User: The target is a cupin from Planctomycetota, possibly one domain of a larger protein. Where does my minibinder sit on it?

Target: MPMLRTRLDPTNTDSVEMDGVKDVSMRVLLGREHGMPHFSMRHFVVEPDGHTPHHSHDYEHQVIVLAGRGEAEQAGEIQSIEPGDVLFVEAGAEHQFRNTGEAPMQFVCLVPRQRDGGGEVPGS

Starting binder: LRLRVEDSAGVLDLRLSGASRAERRRVAASTVRSPLRQHPSPGRRIRLSFSADDPADPEEERAKRELQAEMAALFF

The predicted pose of the binder on its target:
């Protein structure tokens, strides 16, 4: 079987609009619809002054910043972020990403694949 | 409780009053998942709006906030 392959492309993303979100688009690069068993990998583009929701959930994020600059907030602590930064967002922590620069901020984010509201069995 | 989903395919209004929390999540999630497929059109937009039928009812406001949080978790 040929390897499943896609390319990182910020112009190939969908804008997602809802309360608490400003100027964010995203694409699931590899996830449930691609048969991924454990993780979903997503690409985010945040326009200048844009931000993700300030929220929490019971699973973590693993993040790598690809372009632009901004801030990452977790549990009230704010850190500047730039390309090459690798971040761990703890499960249950309130968090938000904000673009404080003048260019689009891009990052790739991994999350556990959701299965009926449950997480993955530890140690698999 | 209503979820309005607007995308390139049109507008869909879902009435979710009386449904369980799990049923609301399942129906809302199934409605929004197709815009996240691997082959999007350039410039596609997905807008989600949530409204309580009775904003003065604290049970319905709680259900709205729960649904908002669950949908935000699907995307972010």
């Amino acid at each position: 079987m040929p390897m499943l392959r896609t390319r990182l492309d910020p112009t190939n993303t969908d804008s997602v609009e809802m309360d608490g979100v400003k100027d964010v688009s995203m694409r699931v690069l590899l996830g449930r619809e691609h048969g991924m068993p454990h993780f979903s990998m997503r690409h985010f583009v945040v326009e200048p002054d844009g931000h993700t929701p300030h929220h929490s959930h019971d699973y973590e994020h693993q993040v790598i910043v690809l372009a632009g600059r901004g801030e990452a907030e977790q549990a009230g602590e704010i850190q500047s972020i730039e390309p090459g930064d690798v971040l761990f967002v703890e499960a249950g922590a309130e968090h938000q990403f904000r673009n404080t620069g003048e260019a689009p901020m891009q990052f790739v984010c991994l999350v556990p694949r959701q299965r009926d509201g449950g997480g993955e069995v530890p140690g698999s | 409780l209503r979820l309005r989903v607007e995308d390139s395919a049109g507008v869909l209004d879902l009435r979710l009053s009386g449904a369980s929390r799990a049923e609301r999540r399942r129906v809302a999630a199934s409605t929004v998942r197709s815009p996240l497929r691997q082959h999007p059109s350039p410039g596609r937009r997905i807008r989600l709006s949530f409204s309580a039928d009775d904003p003065a009812d604290p049970e319905e406001e709680r259900a709205k906030r729960e649904l908002q949080a669950e949908m935000a978790a699907l995307f972010f």

Advisor: The site spans the target's D14 to E17 strand, the adjoining M18, and a pocket including V21, V24, F44, T52 and P53. Binder residues R44 to L48 run along that strand, making backbone hydrogen bonds, while the binder's C-terminus reaches the pocket. Every structure and outcome here is computed, and none is measured.

User: Binder E70, in the second helix, has no lasting target contact. Does E70->D make a weaker binder?

Advisor: Not weaker; it is predicted to be stronger, and is carried forward. D70 also lacks a steady contact, but binder L74 now rests against target D116, so the benefit may be indirect.

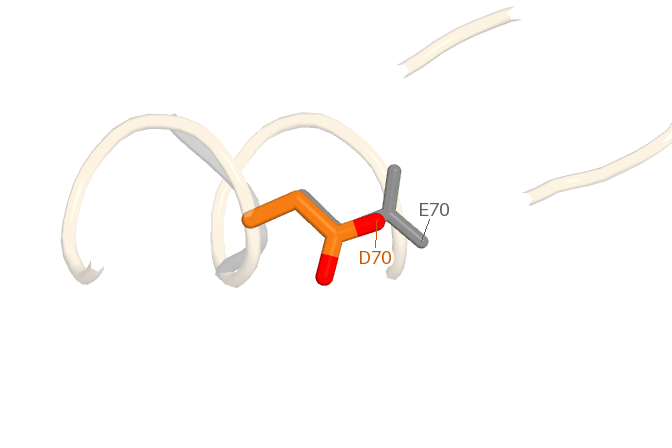
E70->D, with the old side chain gray and the new orange; target residues, blue in close-ups, are too distant to appear. The close-ups each come from a single predicted structure, whose polar contacts are dashed; the text counts only contacts that most of the models share.

User: Binder loop residue P42 grazes target T11. How would P42->V change the interaction?

Advisor: It likely wouldn't, so proline stays. Valine grazes target N12 instead, and binder R33 and L74 lose contact with target D116, apparently at little cost.

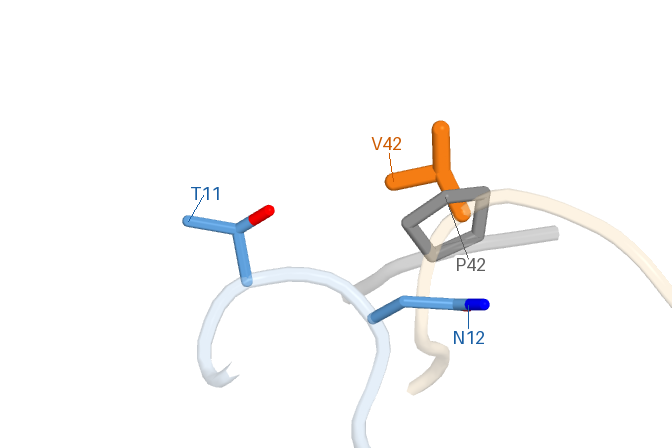
P42->V beside target T11 and N12.

User: Binder L36 brushes target D14, while binder F50 packs against target M18 and binder M71 skims it. Does L36->F + F50->W + M71->E reduce affinity?

Advisor: Yes, predicted affinity falls sharply, and the mutant has no reliable placement. Larger rings or a charge near the hydrophobic methionine could be responsible, but their effects cannot be separated.

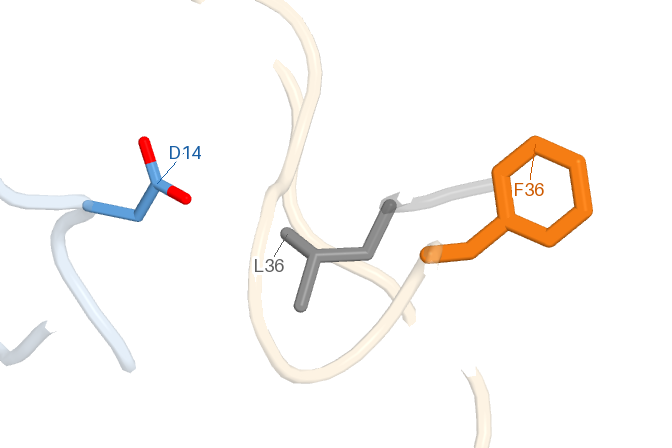
L36->F overlaid on the earlier pose, near target D14.

User: Binder F75, in the second helix, lies against target V16. Does F75->D make the binder stick better?

Advisor: No, predicted binding is far worse. No convincing complex forms, probably because aspartate removes a hydrophobic ring and puts a charge against a nonpolar surface.

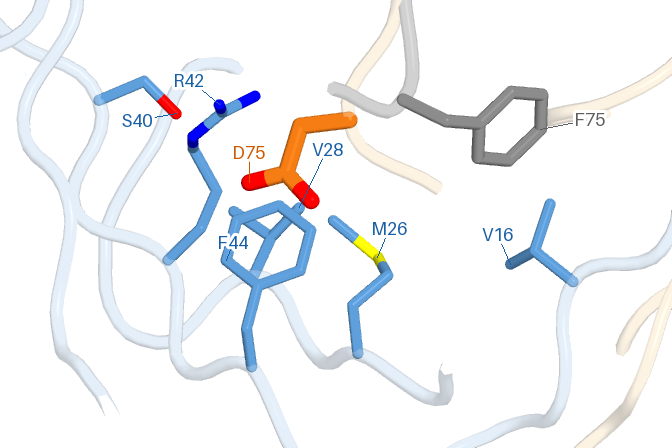
F75->D overlaid on the earlier pose, with target residues including V16, M26 and F44.

User: Binder R25 sits near the like-charged target R115. Binder R44 leans on target D14 and pairs backbones with target S15. How does R25->I + R44->F change affinity?

Advisor: It is predicted to lower it greatly, leaving the pose uncertain. Losing a positive side chain beside the acidic target D14 may outweigh any relief of repulsion, though neither substitution appears alone.

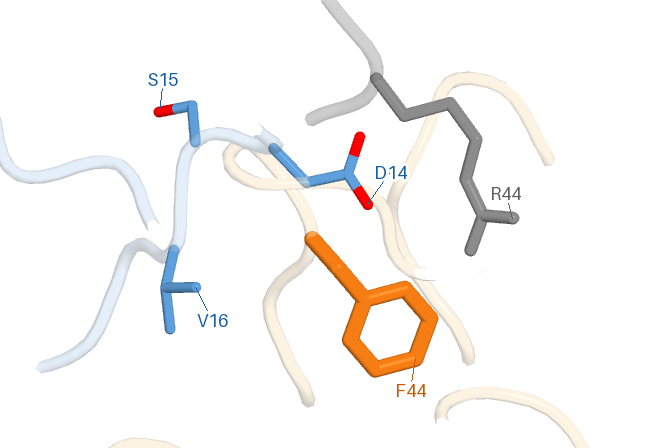
R44->F overlaid on the earlier pose, beside target D14, S15 and V16.

User: Binder R37 lightly touches target E33, binder P42 target T11, and binder G43 target T11 and T13. Does R37->H + P42->Y + G43->Q make a better binder?

Advisor: No, a worse one is predicted. H37 grazes target D14, Q43 grazes target T11 and D14, and Y42 finds no steady partner. Binder F75 and F76 replace F50 and A72 against target M18. Changing the loop's proline and glycine may alter its shape and shift the interface.

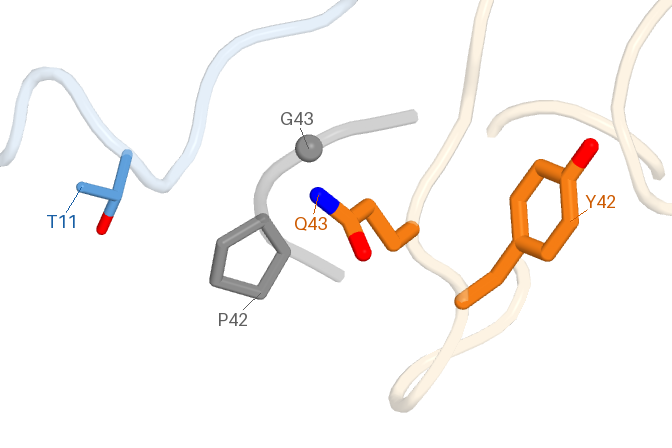
G43->Q + P42->Y near target T11, with the old binder overlaid on the new pose.

User: Binder F76 packs among target V16, V21, V24, F44, T52 and P53, its backbone hydrogen-bonding to target R42 and H61. Might F76->Q weaken binding?

Advisor: Yes, the prediction is a much weaker binder. Glutamine hydrogen-bonds to target H55, H57, H95 and the P53 backbone, but abandons most of the ring's packing. These polar bonds apparently cannot replace a filled hydrophobic pocket.

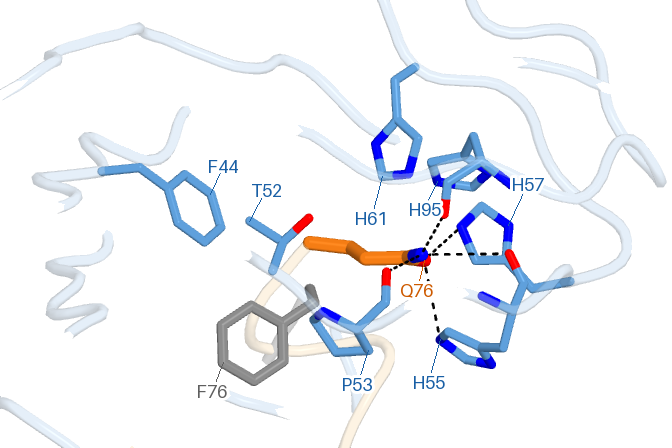
F76->Q amid target residues including F44, P53, H55, H57 and H95.

User: Binder L48 pairs backbones with target E17, and binder A72 rests on target M18. How would L48->A + A72->L change the interaction?

Advisor: It is expected to weaken it. A48 keeps the pairing, both new residues meet target M18, and L72 also reaches target P53. The added contacts don't explain the decline; packing between the binder's own strand and helix may suffer.

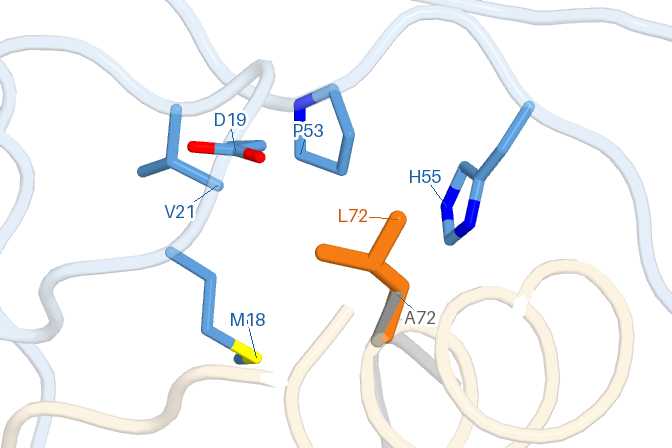
A72->L near target residues including M18 and P53.

User: Binder A29, in the first helix, just reaches target G117, while binder loop residue A56 has no steady partner. Does A29->V + A56->S reduce affinity?

Advisor: No, it raises predicted affinity, and both join D70 in the best design so far. V29 packs against target G118, while S56 stays unengaged. Binder F75 replaces F50 and A72 at target M18, and binder L74 leaves target D116. Valine's extra bulk may fit well against glycine, but serine could contribute too.

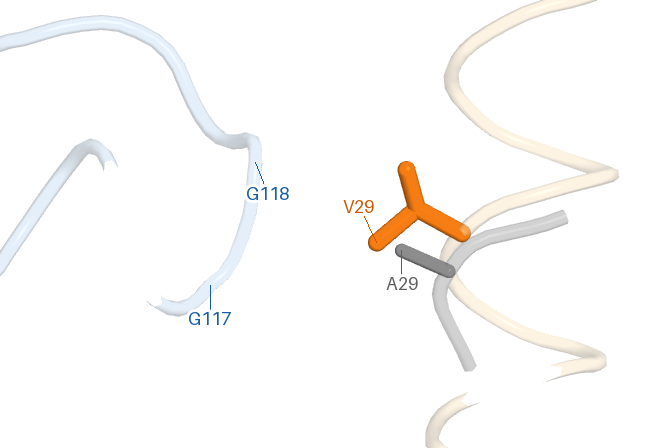
A29->V beside target G117 and G118.

User: Binder T31, in the first helix, and S51, in the pairing strand, make no persistent target contact. Does T31->S + S51->R help the binder stick?

Advisor: No, modelled binding stays roughly where it is, and the pair is not kept. Neither new residue engages the target. Binder R45 loses packing with target S15, and binder F75 with target M18.

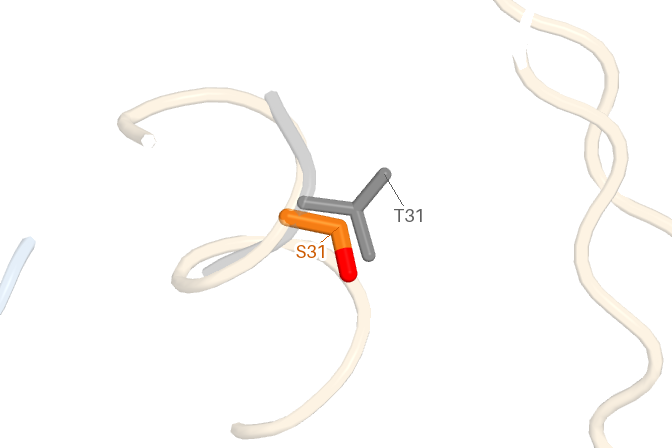
T31->S, with no target residue close enough to draw.

User: Binder helix residues T31, P35 and K64 all lack steady target contacts. How does T31->S + P35->L + K64->R change affinity?

Advisor: The prediction is that it raises it, making this the best design so far. None of the new residues engages the target, but binder R37 gains a salt bridge with target E33, while nearing the like-charged target R32. The binder's G43 backbone also hydrogen-bonds to target D14. Removing proline may regularize the first helix, although no mutant isolates that substitution.

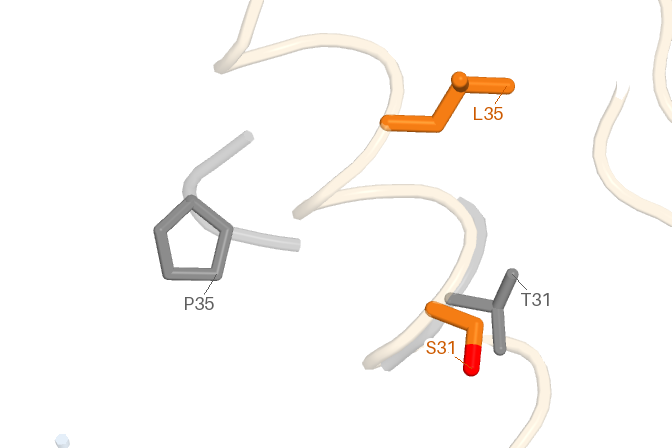
T31->S + P35->L, with no target residue within drawing range.

User: Binder A22, in the first helix, has no regular target contact, and binder F75 still meets target V16. Does A22->M + F75->R make a better binder?

Advisor: No, a far worse one is predicted, with no dependable pose. Together with the aspartate mutant, this suggests that binder position 75 tolerates neither charge, though methionine may share the blame.

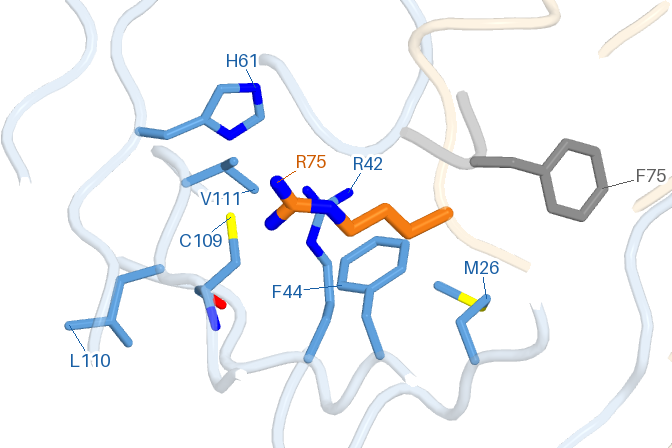
F75->R overlaid on the earlier pose, among target residues including M26, R42, F44 and H61.

User: Binder R37 bridges to target E33, and binder F75 contacts target V16. Binder I46 packs against target D14 and pairs with target S15 and E17. Is R37->H + I46->V + F75->Y a weaker binder?

Advisor: Yes, much weaker by prediction. H37 loses the salt bridge, V46 keeps its backbone bonds but loses the packing, and Y75 still meets target V16. Those losses, or a hydroxyl in nonpolar surroundings, could account for it.

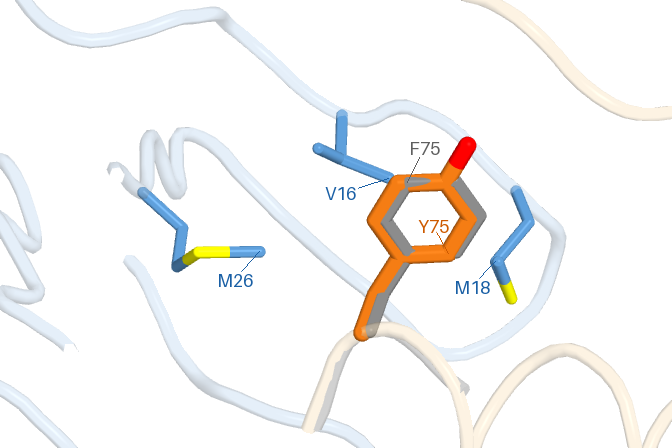
F75->Y beside target V16, M18 and M26.

User: Binder R33 lies against the like-charged target R32, binder I46 lines the target strand, and binder F76 fills the pocket. How would R33->K + I46->W + F76->N change the interaction?

Advisor: It is expected to weaken it severely, and no trustworthy pose emerges. Asparagine probably suits the pocket as poorly as glutamine, and tryptophan may crowd the strand pairing.

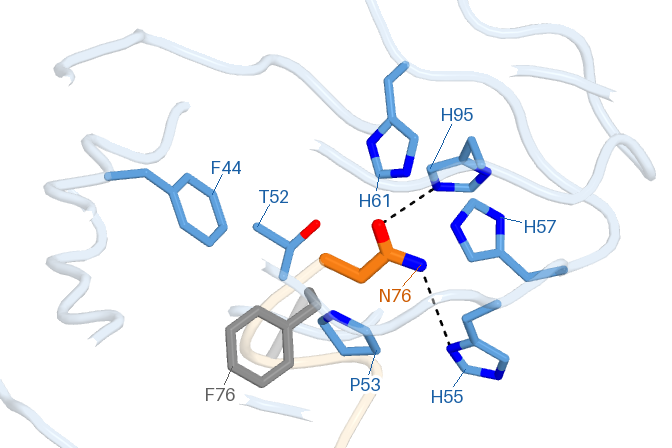
F76->N among target residues including F44, T52, P53 and H61.

User: Binder S34, in the first helix, has no stable target contact. Does S34->A reduce affinity?

Advisor: No, it leaves computed affinity about as is, so serine stays. Alanine is likewise unengaged, and binder R37 moves away from target R32 without evident benefit.

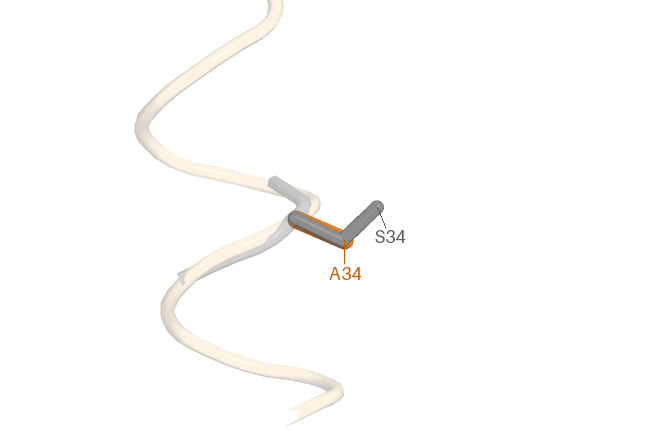
S34->A, with no target residue near enough to show.

User: Binder I46 sits against target D14, binder L74 skims target R42, D116 and G117, and binder F76 occupies the pocket. Does I46->L + L74->F + F76->K improve binding?

Advisor: No, predicted binding is far worse, and the binder's placement is unresolved. Burying lysine's charge in the pocket is a plausible cause, though the other substitutions may matter.

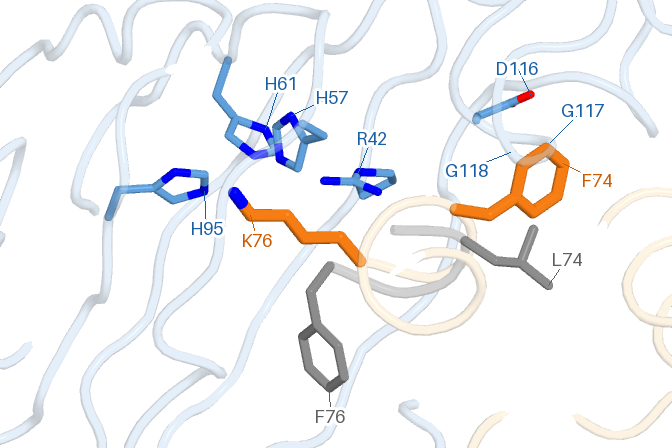
F76->K + L74->F overlaid on the earlier pose, near target residues including R42, H61 and D116.

User: Which design is best overall?

Advisor: The one carrying A29->V + T31->S + P35->L + A56->S + K64->R + E70->D. It is predicted to bind far better than the start, with a confidently modelled interface.

Final binder: LRLRVEDSAGVLDLRLSGASRAERRRVAVSSVRSLLRQHPSPGRRIRLSFSADDPSDPEEERARRELQADMAALFF

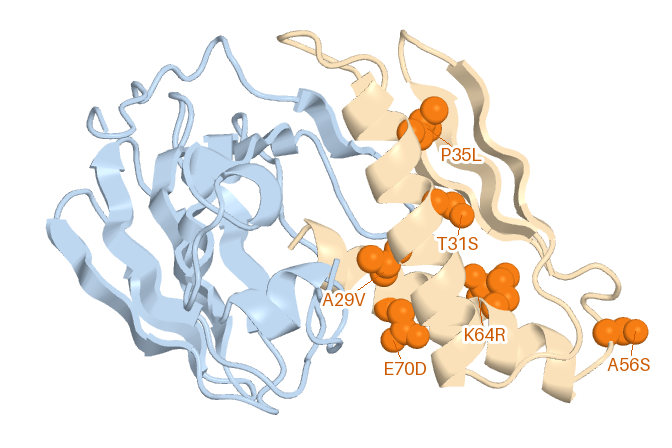
The final complex, with the target pale blue, the binder pale orange and substituted side chains as orange spheres.

User: What does this target want from a binder?

Advisor: The predictions favor phenylalanine at binder positions 75, against target V16, and 76, in the pocket. Single substitutions support both. They also favor keeping the backbone pairing through binder R44, I46 and L48, with salt bridges from binder R44 to target D14, binder R45 and R47 to target E17, and binder R37 to target E33. Nonpolar binder F50 and A72 cover target M18. Those preferences rest on modelled contacts and combined mutants, so they are less certain.

The predicted gains come outside this core, from aspartate at binder position 70 and from combinations including valine at 29 or leucine replacing proline at 35. The predictions argue against polar or charged replacements for the two terminal phenylalanines, and against assuming that extra contacts mean a better binder.